Antibody mutations against a DUF4926 domain-containing protein

The target is a DUF4926 domain-containing protein from Bacteroidota: MKDETIKILDIVALLKDLPNEKLLRGQIGTVVERYSDTDFEVEFSDNNGKTIFMLTLNTGDIMLLHNELVSA

The starting antibody Fv, numbered sequentially along each chain: VH: EVQLVESGGDLVKPGGSLKLSCAASGFTFSEYAMSWVRQTPDKRLEWVATITRMGSITYYPDTVKGRFTISRDNAKNTLYLQMSSLKSEDTAMYYCTRHLGEKAPSDRVLGYWGQGTSVTVSS VL: NIMMTQSPSSLAVSAGEKVTMNCKSSQSLSLDLYGKNALAWYQQKPGQSPKLLIYWASTRYSGVPDRFTGSGSGTDFTLTISSVQTEDLAVYYCHQAYTVPPTTFGGGTKLEIK

Backbone model:
């Protein structure tokens, strides 16, 4: 099993809509800062890679994304 | 008590280079994001660079991107700004700043400021 | 980039008077996730570095006298000094901490005491 601990530079998915911030469930972000085991700064970028917005999100608001298949 | 002491400001010619330093004390340096902010002769404040707690990520405005590099040495409690290709519009007082801490939005607030170091770029 | 406009650029009042100065942003600074506005105020006395007065639009930083009050939301923000003291002679800057990059400052309001 891959380690589920979220680290700096991990890729995460937003788990809820934030309509005033113009972000949707499933929006992909990059962890840019760790404040605690549960709170992280997440950078969201536009289609050109320019930073749109940064938010502090907790582990309940995000899902760690994996790009590699896990072993059984 | 939080203290931030900048040094390395000087008179330089256009196209020159300088490296600024900021000695930090009175807090756990590695727990805080840091920024450089400059004040131009007309007293306007301009953000120059930000670095994350561990130095993994840096941010710059377009006005200095590619010419300035912010870095930190957490073992020495020191923040740096390497400046190259200096222009007359880079003339300013350069302040070392510590973010307030905690999580956003307060971790984007500049809670502590040093006394500044003066940079003059003149032919 | 978020433009920050302060008004007036300068003013002069007598000690004990109430002072109001304004800061307007070109877009909303509201962070609804936190219920906060990403707006700070700094005070710079003559010959000194800026220092933090107010963050989250209305939260006074530790040690700041309660005569300083920040208010407003969205795009319109106000710093009020309820009874100006002679030591309040300074330039006051607003600062949007909504975006990095870039984070931006207003042009300042210079307060003089008659």
């Amino acid at each position: 099993m891959k380690d589920e601990t979220i680290k700096i530079l991990d890729i995460v998915a937003l788990l809820k809509d934030l309509p005033n911030e113009k972000l949707l469930r499933g929006q992909i972000g990059t962890v840019v800062e760790r404040y605690s085991d549960t709170d992280f700064e997440v950078e969201f970028s536009d289609n050109n890679g320019k930073t749109i917005f940064m938010l502090t999100l907790n582990t309940g608001d995000i899902m760690l994304l994996h790009n590699e298949l896990v072993s059984a | 008590e939080v203290q931030l002491v900048e040094s390395g400001g000087d008179l330089v010619k256009p196209g020159g280079s300088l490296k600024l330093s900021c000695a930090a004390s009175g807090f756990t340096f590695s727990e805080y994001a840091m920024s450089w902010v400059r004040q131009t002769p007309d007293k306007r404040l301009e953000w120059v660079a930000t670095i994350t707690r561990m130095g993994s990520i840096t941010y710059y405005p377009d006005t200095v991107k590619g010419r300035f590099t912010i870095s930190r040495d957490n073992a020495k409690n020191t923040l740096y700004l390497q400046m190259s290709s200096l222009k007359s519009e880079d003339t300013a007082m350069y302040y070392c700043t510590r973010h307030l801490g905690e999580k956003a939005p307060s971790d984007r607030v500049l809670g502590y400021w040093g006394q500044g170091t003066s940079v003059t770029v003149s032919s | 980039n978020i433009m920050m406009t302060q008004s007036p650029s300068s003013l002069a009042v007598s000690a004990g008077e109430k002072v109001t100065m304004n800061c307007k942003s070109s877009q909303s600074l509201s962070l609804d996730l936190y219920g906060k506005n990403a707006l700070a105020w700094y005070q710079q006395k003559p010959g000194q570095s800026p220092k933090l007065l107010i963050y989250w639009a209305s939260t006074r930083y530790s040690g700041v006298p309660d005569r300083f009050t920040g208010s407003g939301s969205g795009t319109d923000f106000t710093l009020t000094i309820s009874s100006v003291q002679t030591e309040d002679l300074a330039v006051y800057y607003c600062h949007q901490a909504y975006t990095v990059p870039p984070t931006t400052f207003g042009g300042g309001t210079k307060l003089e005491i008659k």

All structures and effects here are computed predictions, and none has been measured.

What happens when heavy p.Ile57Phe, heavy p.Ala104Gly and light p.Ser30Phe are made together?

Prediction: The variant ranks higher and becomes the working design. In CDR-H2, Phe57 keeps isoleucine's contacts with target Leu9 and Val32 and also reaches Thr30, so the ring may cover this largely nonpolar patch better. Heavy Gly104 preserves a backbone hydrogen bond to target Thr56, and light Phe30 gains one to target Asn20. No single mutation can be credited.

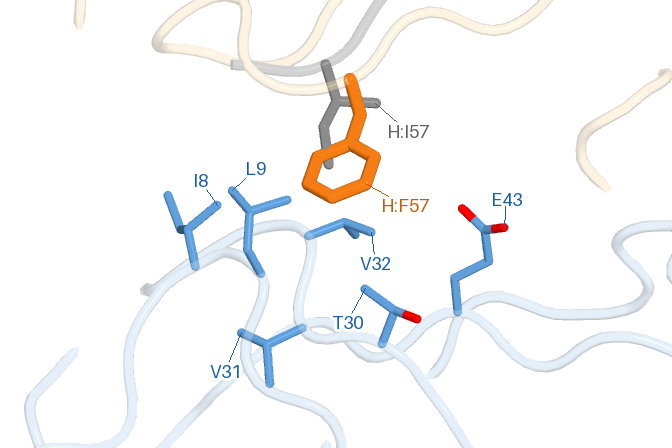
Heavy p.Ile57Phe near target Leu9, Thr30 and Val32, with the old side chain gray, the new one orange and target residues blue. Each close-up shows one of several predicted models, with close polar atoms joined by dashes; the text goes by what most predictions agree on, which may be fewer bonds.

How does the working design respond to heavy p.Arg53Phe, heavy p.Lys103Leu and light p.Asp32Arg?

Prediction: It ranks far lower, with no reliable binding arrangement. Heavy Arg53 and Lys103 had formed salt bridges with target Glu33 and Asp39, which nonpolar replacements cannot do. Light Asp32 had hydrogen-bonded to target Asn20 and Glu21. Any of these changes could be responsible.

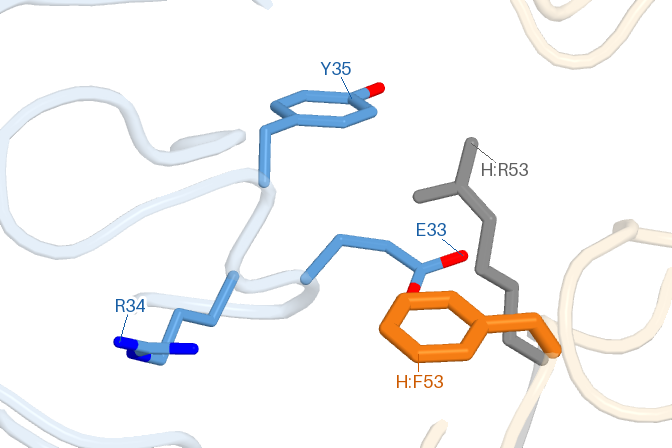
Heavy p.Arg53Phe, overlaid on the earlier pose, beside target Glu33, Arg34 and Tyr35.

What about heavy p.Gly104Asp with light p.Leu31Thr and p.Leu33Phe?

Prediction: This is a much poorer predicted binder, and its placement is uncertain. Heavy Gly104 had bonded to target Thr56, light Leu31 had rested against target Glu21, and light Leu33 had nestled among target Leu18, Leu55 and Leu57. Larger side chains at heavy 104 or light 33 may crowd these close contacts.

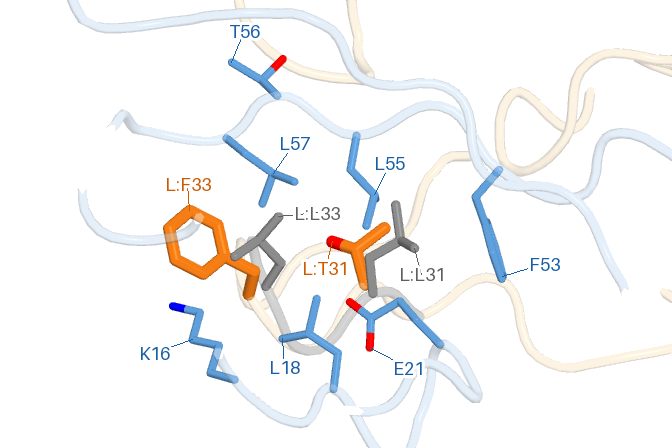
Light p.Leu33Phe and p.Leu31Thr, overlaid on the earlier pose, with target Leu18, Glu21, Leu55 and Leu57.

What does heavy p.Arg53Ser do alone?

Prediction: The ranking is about the same, and the working design keeps arginine. Serine gives up the salt bridge to target Glu33 and the packing against Glu33 and Tyr35, but retains the backbone hydrogen bond to Glu33 and adds another hydrogen bond to it. A small polar residue apparently serves about as well as a positive charge here.

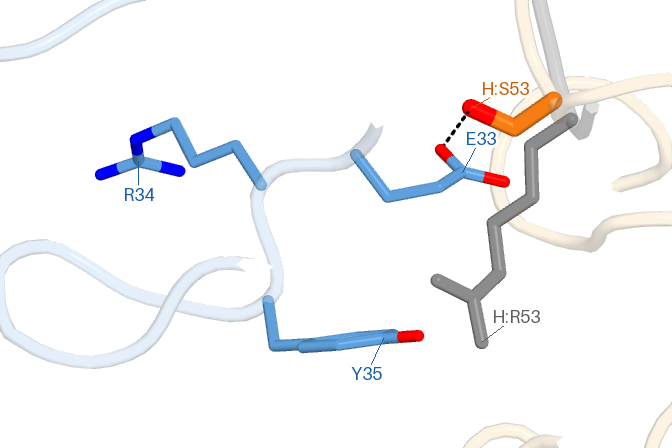
Heavy p.Arg53Ser beside target Glu33, Arg34 and Tyr35.

How do heavy p.Gly104Tyr, light p.Phe30Gln and light p.Leu33Glu fare?

Prediction: Together they rank far worse, and the complex cannot be modelled with confidence. Glutamate at light 33 would put a charge among the target leucines, which is usually costly. Tyrosine could disturb the backbone bond from heavy 104 to target Thr56, and glutamine the one from light 30 to target Asn20. The round cannot separate these possibilities.

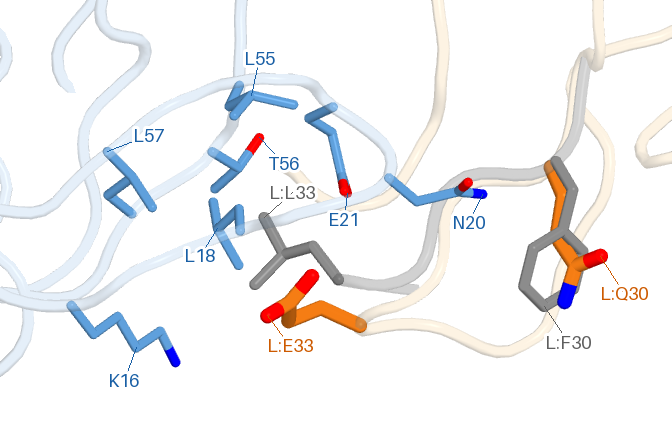
Light p.Leu33Glu and p.Phe30Gln, overlaid on the earlier pose, with target Leu18, Asn20, Leu55 and Leu57.

What is the effect of heavy p.Tyr59Ser?

Prediction: It is predicted to diminish binding. Tyr59 had hydrogen-bonded to target Glu43 and lain against Glu43 and Met54, whereas serine makes no lasting contact, probably because it is too short. Heavy Phe57 picks up those two residues but leaves target Leu9, and heavy Lys103 loses its packing on target Tyr35 and Thr56.

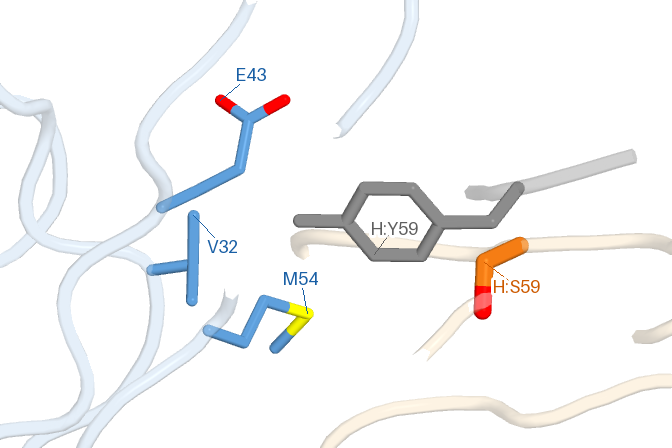
Heavy p.Tyr59Ser with target Val32, Glu43 and Met54.

And heavy p.Tyr59Ala combined with heavy p.Lys103Tyr and p.Asp107Gly?

Prediction: The combination ranks lower and yields no dependable pose. Glycine removes a negative charge that sat near target Glu33. Any relief is presumably outweighed by losing the heavy Tyr59 ring, the salt bridge from heavy Lys103 to target Asp39, or both.

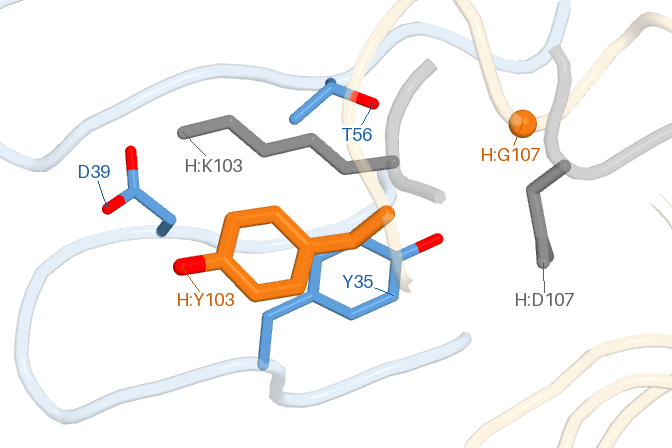
Heavy p.Lys103Tyr and p.Asp107Gly with target Tyr35, Asp39 and Thr56.

What comes of heavy p.Thr52His, heavy p.Phe57Met and light p.Phe30Ser?

Prediction: The result is a poorer predicted binder. Heavy 52 trades its contact with target Glu33 for packing on Val32 and a hydrogen bond to that residue's backbone. Heavy Met57 keeps target Val32 but loses Leu9 and Thr30, and light Ser30 only grazes target Asn20, where phenylalanine had a backbone bond. Losing either ring may account for the decline.

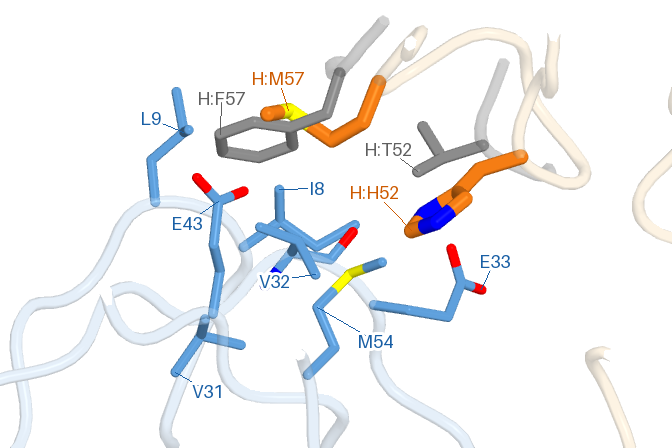
Heavy p.Phe57Met and p.Thr52His with target Leu9, Val32 and Glu33.

Where do heavy p.Thr52Glu, heavy p.Arg53Tyr and light p.Tyr98Met leave the design?

Prediction: It ranks much lower, without a trustworthy pose. Heavy Thr52 and Arg53 had both touched target Glu33, so adding an acid while removing the neighboring positive charge may cause repulsion. Methionine also replaces the light-chain ring that had lain against target Phe53.

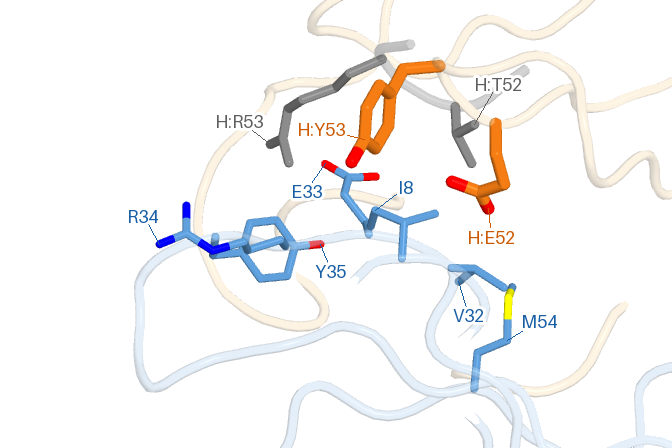
Heavy p.Arg53Tyr and p.Thr52Glu with target Val32, Glu33 and Tyr35.

What does heavy p.Glu102Pro change in CDR-H3?

Prediction: It is predicted to boost binding and joins the working design. Glutamate had no stable target contact, while proline's backbone accepts a hydrogen bond from target Tyr35. Proline may steady the loop, and shedding an acid may suit this acidic part of the target. Light Tyr98 also gains a bond to the backbone of target Glu21, although heavy Arg108 loses its salt bridge to target Glu41 and heavy Asp107 now lies near that like charge.

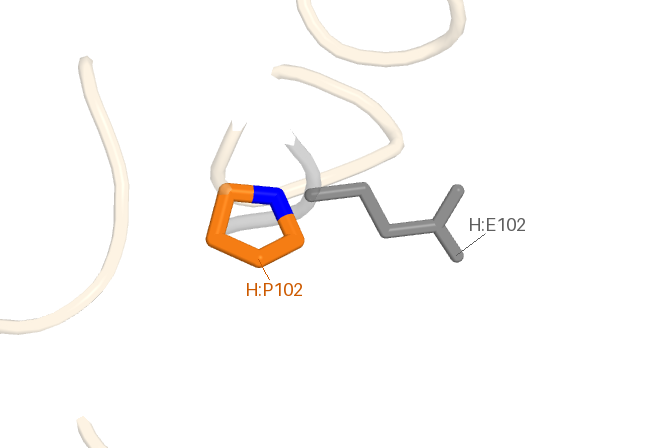
Heavy p.Glu102Pro, with no target residue close enough to be drawn.

How do light p.Leu33Ile, p.Tyr98Phe and p.Thr99Asn compare?

Prediction: This set ranks better, and all three are carried forward. Ile33 keeps target Leu18, Leu57 and the backbone bond to Glu21, but leaves Leu55. In CDR-L3, Phe98 stays against target Phe53 while losing tyrosine's bonds to the Asn20 and Glu21 backbone. Asn99 also stays on Phe53, exchanging contact with target Thr51 for a hydrogen bond to the Ile52 backbone. That bond may help, but its contribution is not isolated.

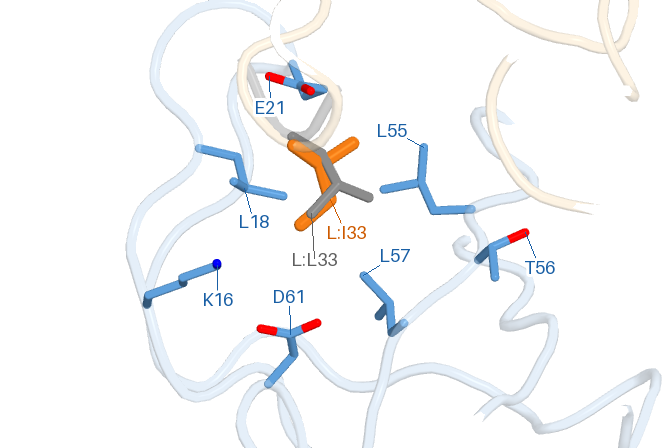
Light p.Leu33Ile among target Leu18, Glu21, Leu55 and Leu57.

What happens with light p.Tyr34His?

Prediction: The variant ranks worse. Histidine still touches target Thr56 but lacks tyrosine's hydrogen bond to its backbone, probably for want of reach. Heavy Pro102 also loses its bond to target Tyr35 and heavy Lys103 its salt bridge to target Asp39, though heavy Arg53 and Asp107 gain hydrogen bonds.

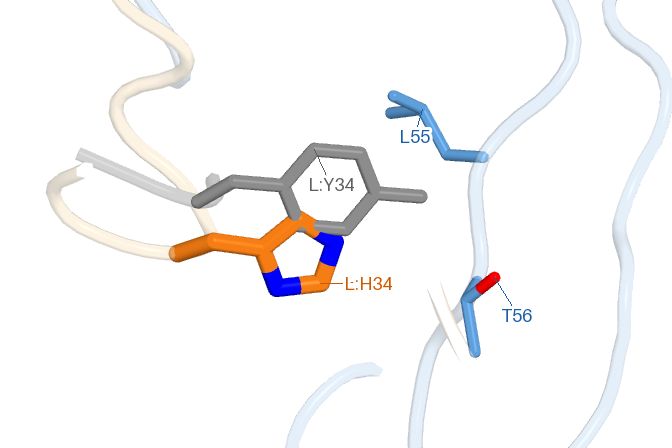
Light p.Tyr34His beside target Leu55 and Thr56.

What follows from heavy p.Pro102Asp with light p.Phe30Ser and p.Phe98Val?

Prediction: Predicted binding is greatly diminished. Heavy Asp102 loses the bond to target Tyr35 and, like the original glutamate, makes no regular contact. Light Ser30 again loses the backbone bond to target Asn20. Light Val98 still meets target Phe53, but offers less surface than a ring. All three may contribute.

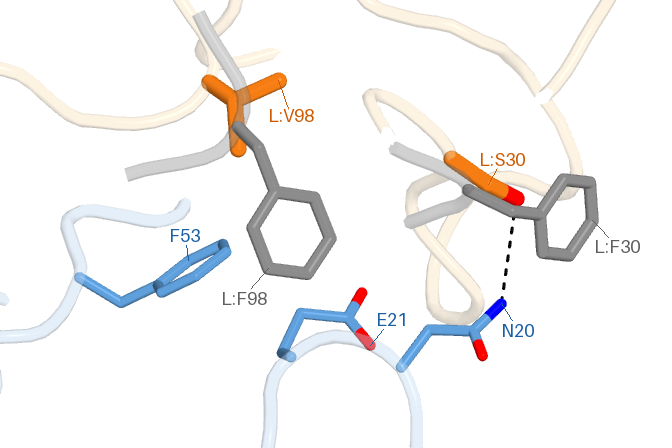
Light p.Phe98Val and p.Phe30Ser with target Asn20, Glu21 and Phe53.

How does heavy p.Arg108Val fare by itself?

Prediction: It ranks far lower. Arginine had hydrogen-bonded to the backbone of target Met54, while valine, short and without a side-chain donor, makes no persistent contact. The salt bridge to target Glu41 was already absent, so the drop suggests that the backbone bond, or arginine's reach and charge more generally, matters greatly.

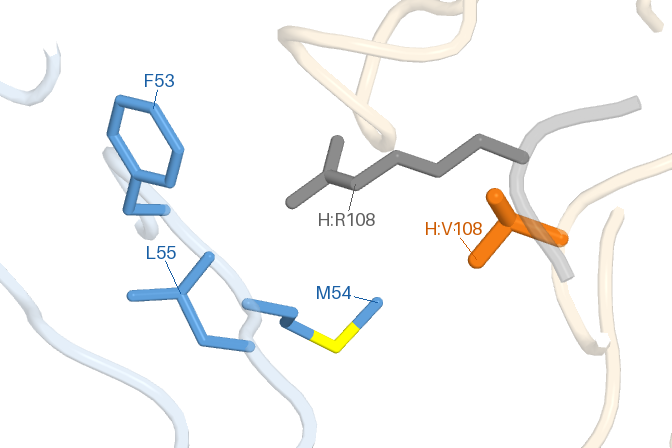
Heavy p.Arg108Val with target Phe53, Met54 and Leu55.

What do heavy p.Thr52Ile, heavy p.Tyr59Glu and light p.Leu31Thr do together?

Prediction: They make a much poorer predicted binder. Heavy Ile52 packs against target Val32 and Glu33, where threonine made only a glancing contact. However, heavy Glu59 keeps target Met54 but loses Thr51, and may be repelled by Glu43. Light Thr31 scarcely reaches target Glu21, which leucine had rested on. Heavy Arg108 also loses its bond to the target Met54 backbone.

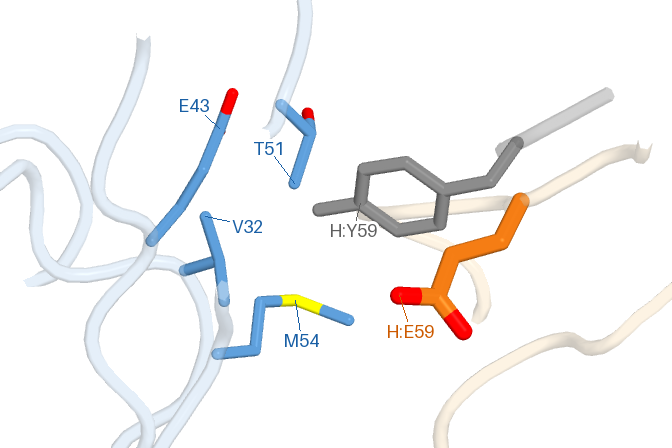
Heavy p.Tyr59Glu with target Val32, Glu43, Thr51 and Met54.

Which design ranks highest overall?

The working design, with heavy p.Ile57Phe, p.Glu102Pro and p.Ala104Gly and light p.Ser30Phe, p.Leu33Ile, p.Tyr98Phe and p.Thr99Asn, ranks far above the start. Its interface is predicted with moderate confidence.

Its sequence is: VH: EVQLVESGGDLVKPGGSLKLSCAASGFTFSEYAMSWVRQTPDKRLEWVATITRMGSFTYYPDTVKGRFTISRDNAKNTLYLQMSSLKSEDTAMYYCTRHLGPKGPSDRVLGYWGQGTSVTVSS VL: NIMMTQSPSSLAVSAGEKVTMNCKSSQSLFLDIYGKNALAWYQQKPGQSPKLLIYWASTRYSGVPDRFTGSGSGTDFTLTISSVQTEDLAVYYCHQAFNVPPTTFGGGTKLEIK

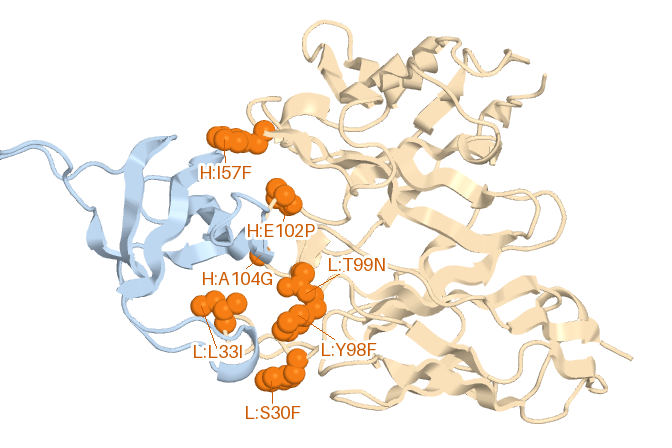
The whole final complex, with the target pale blue, the binder pale orange and side chains that differ from the start as orange spheres.

What does this target want from a binder?

The predictions favor side chains long enough to hydrogen-bond to the target's backbone: heavy Arg108 to Met54 and light Tyr34 to Thr56. Single mutations also support tyrosine at heavy 59, against target Met54, and proline at heavy 102, by target Tyr35. Heavy 53 can be arginine or serine beside target Glu33.

Less directly, combined mutations favor heavy Phe57 on target Leu9 and Val32, light Phe30 by target Asn20, and light Phe98 and Asn99 on target Phe53. They also point to an aliphatic residue at light 33 among the target leucines, glycine at heavy 104, and keeping heavy Lys103 opposite target Asp39.

The predictions argue against shortening heavy 59, heavy 108 or light 34. More tentatively, they disfavor acids at heavy 52, 59 or 102, aromatic rings at heavy 53, bulk at heavy 104, and a charge or ring at light 33.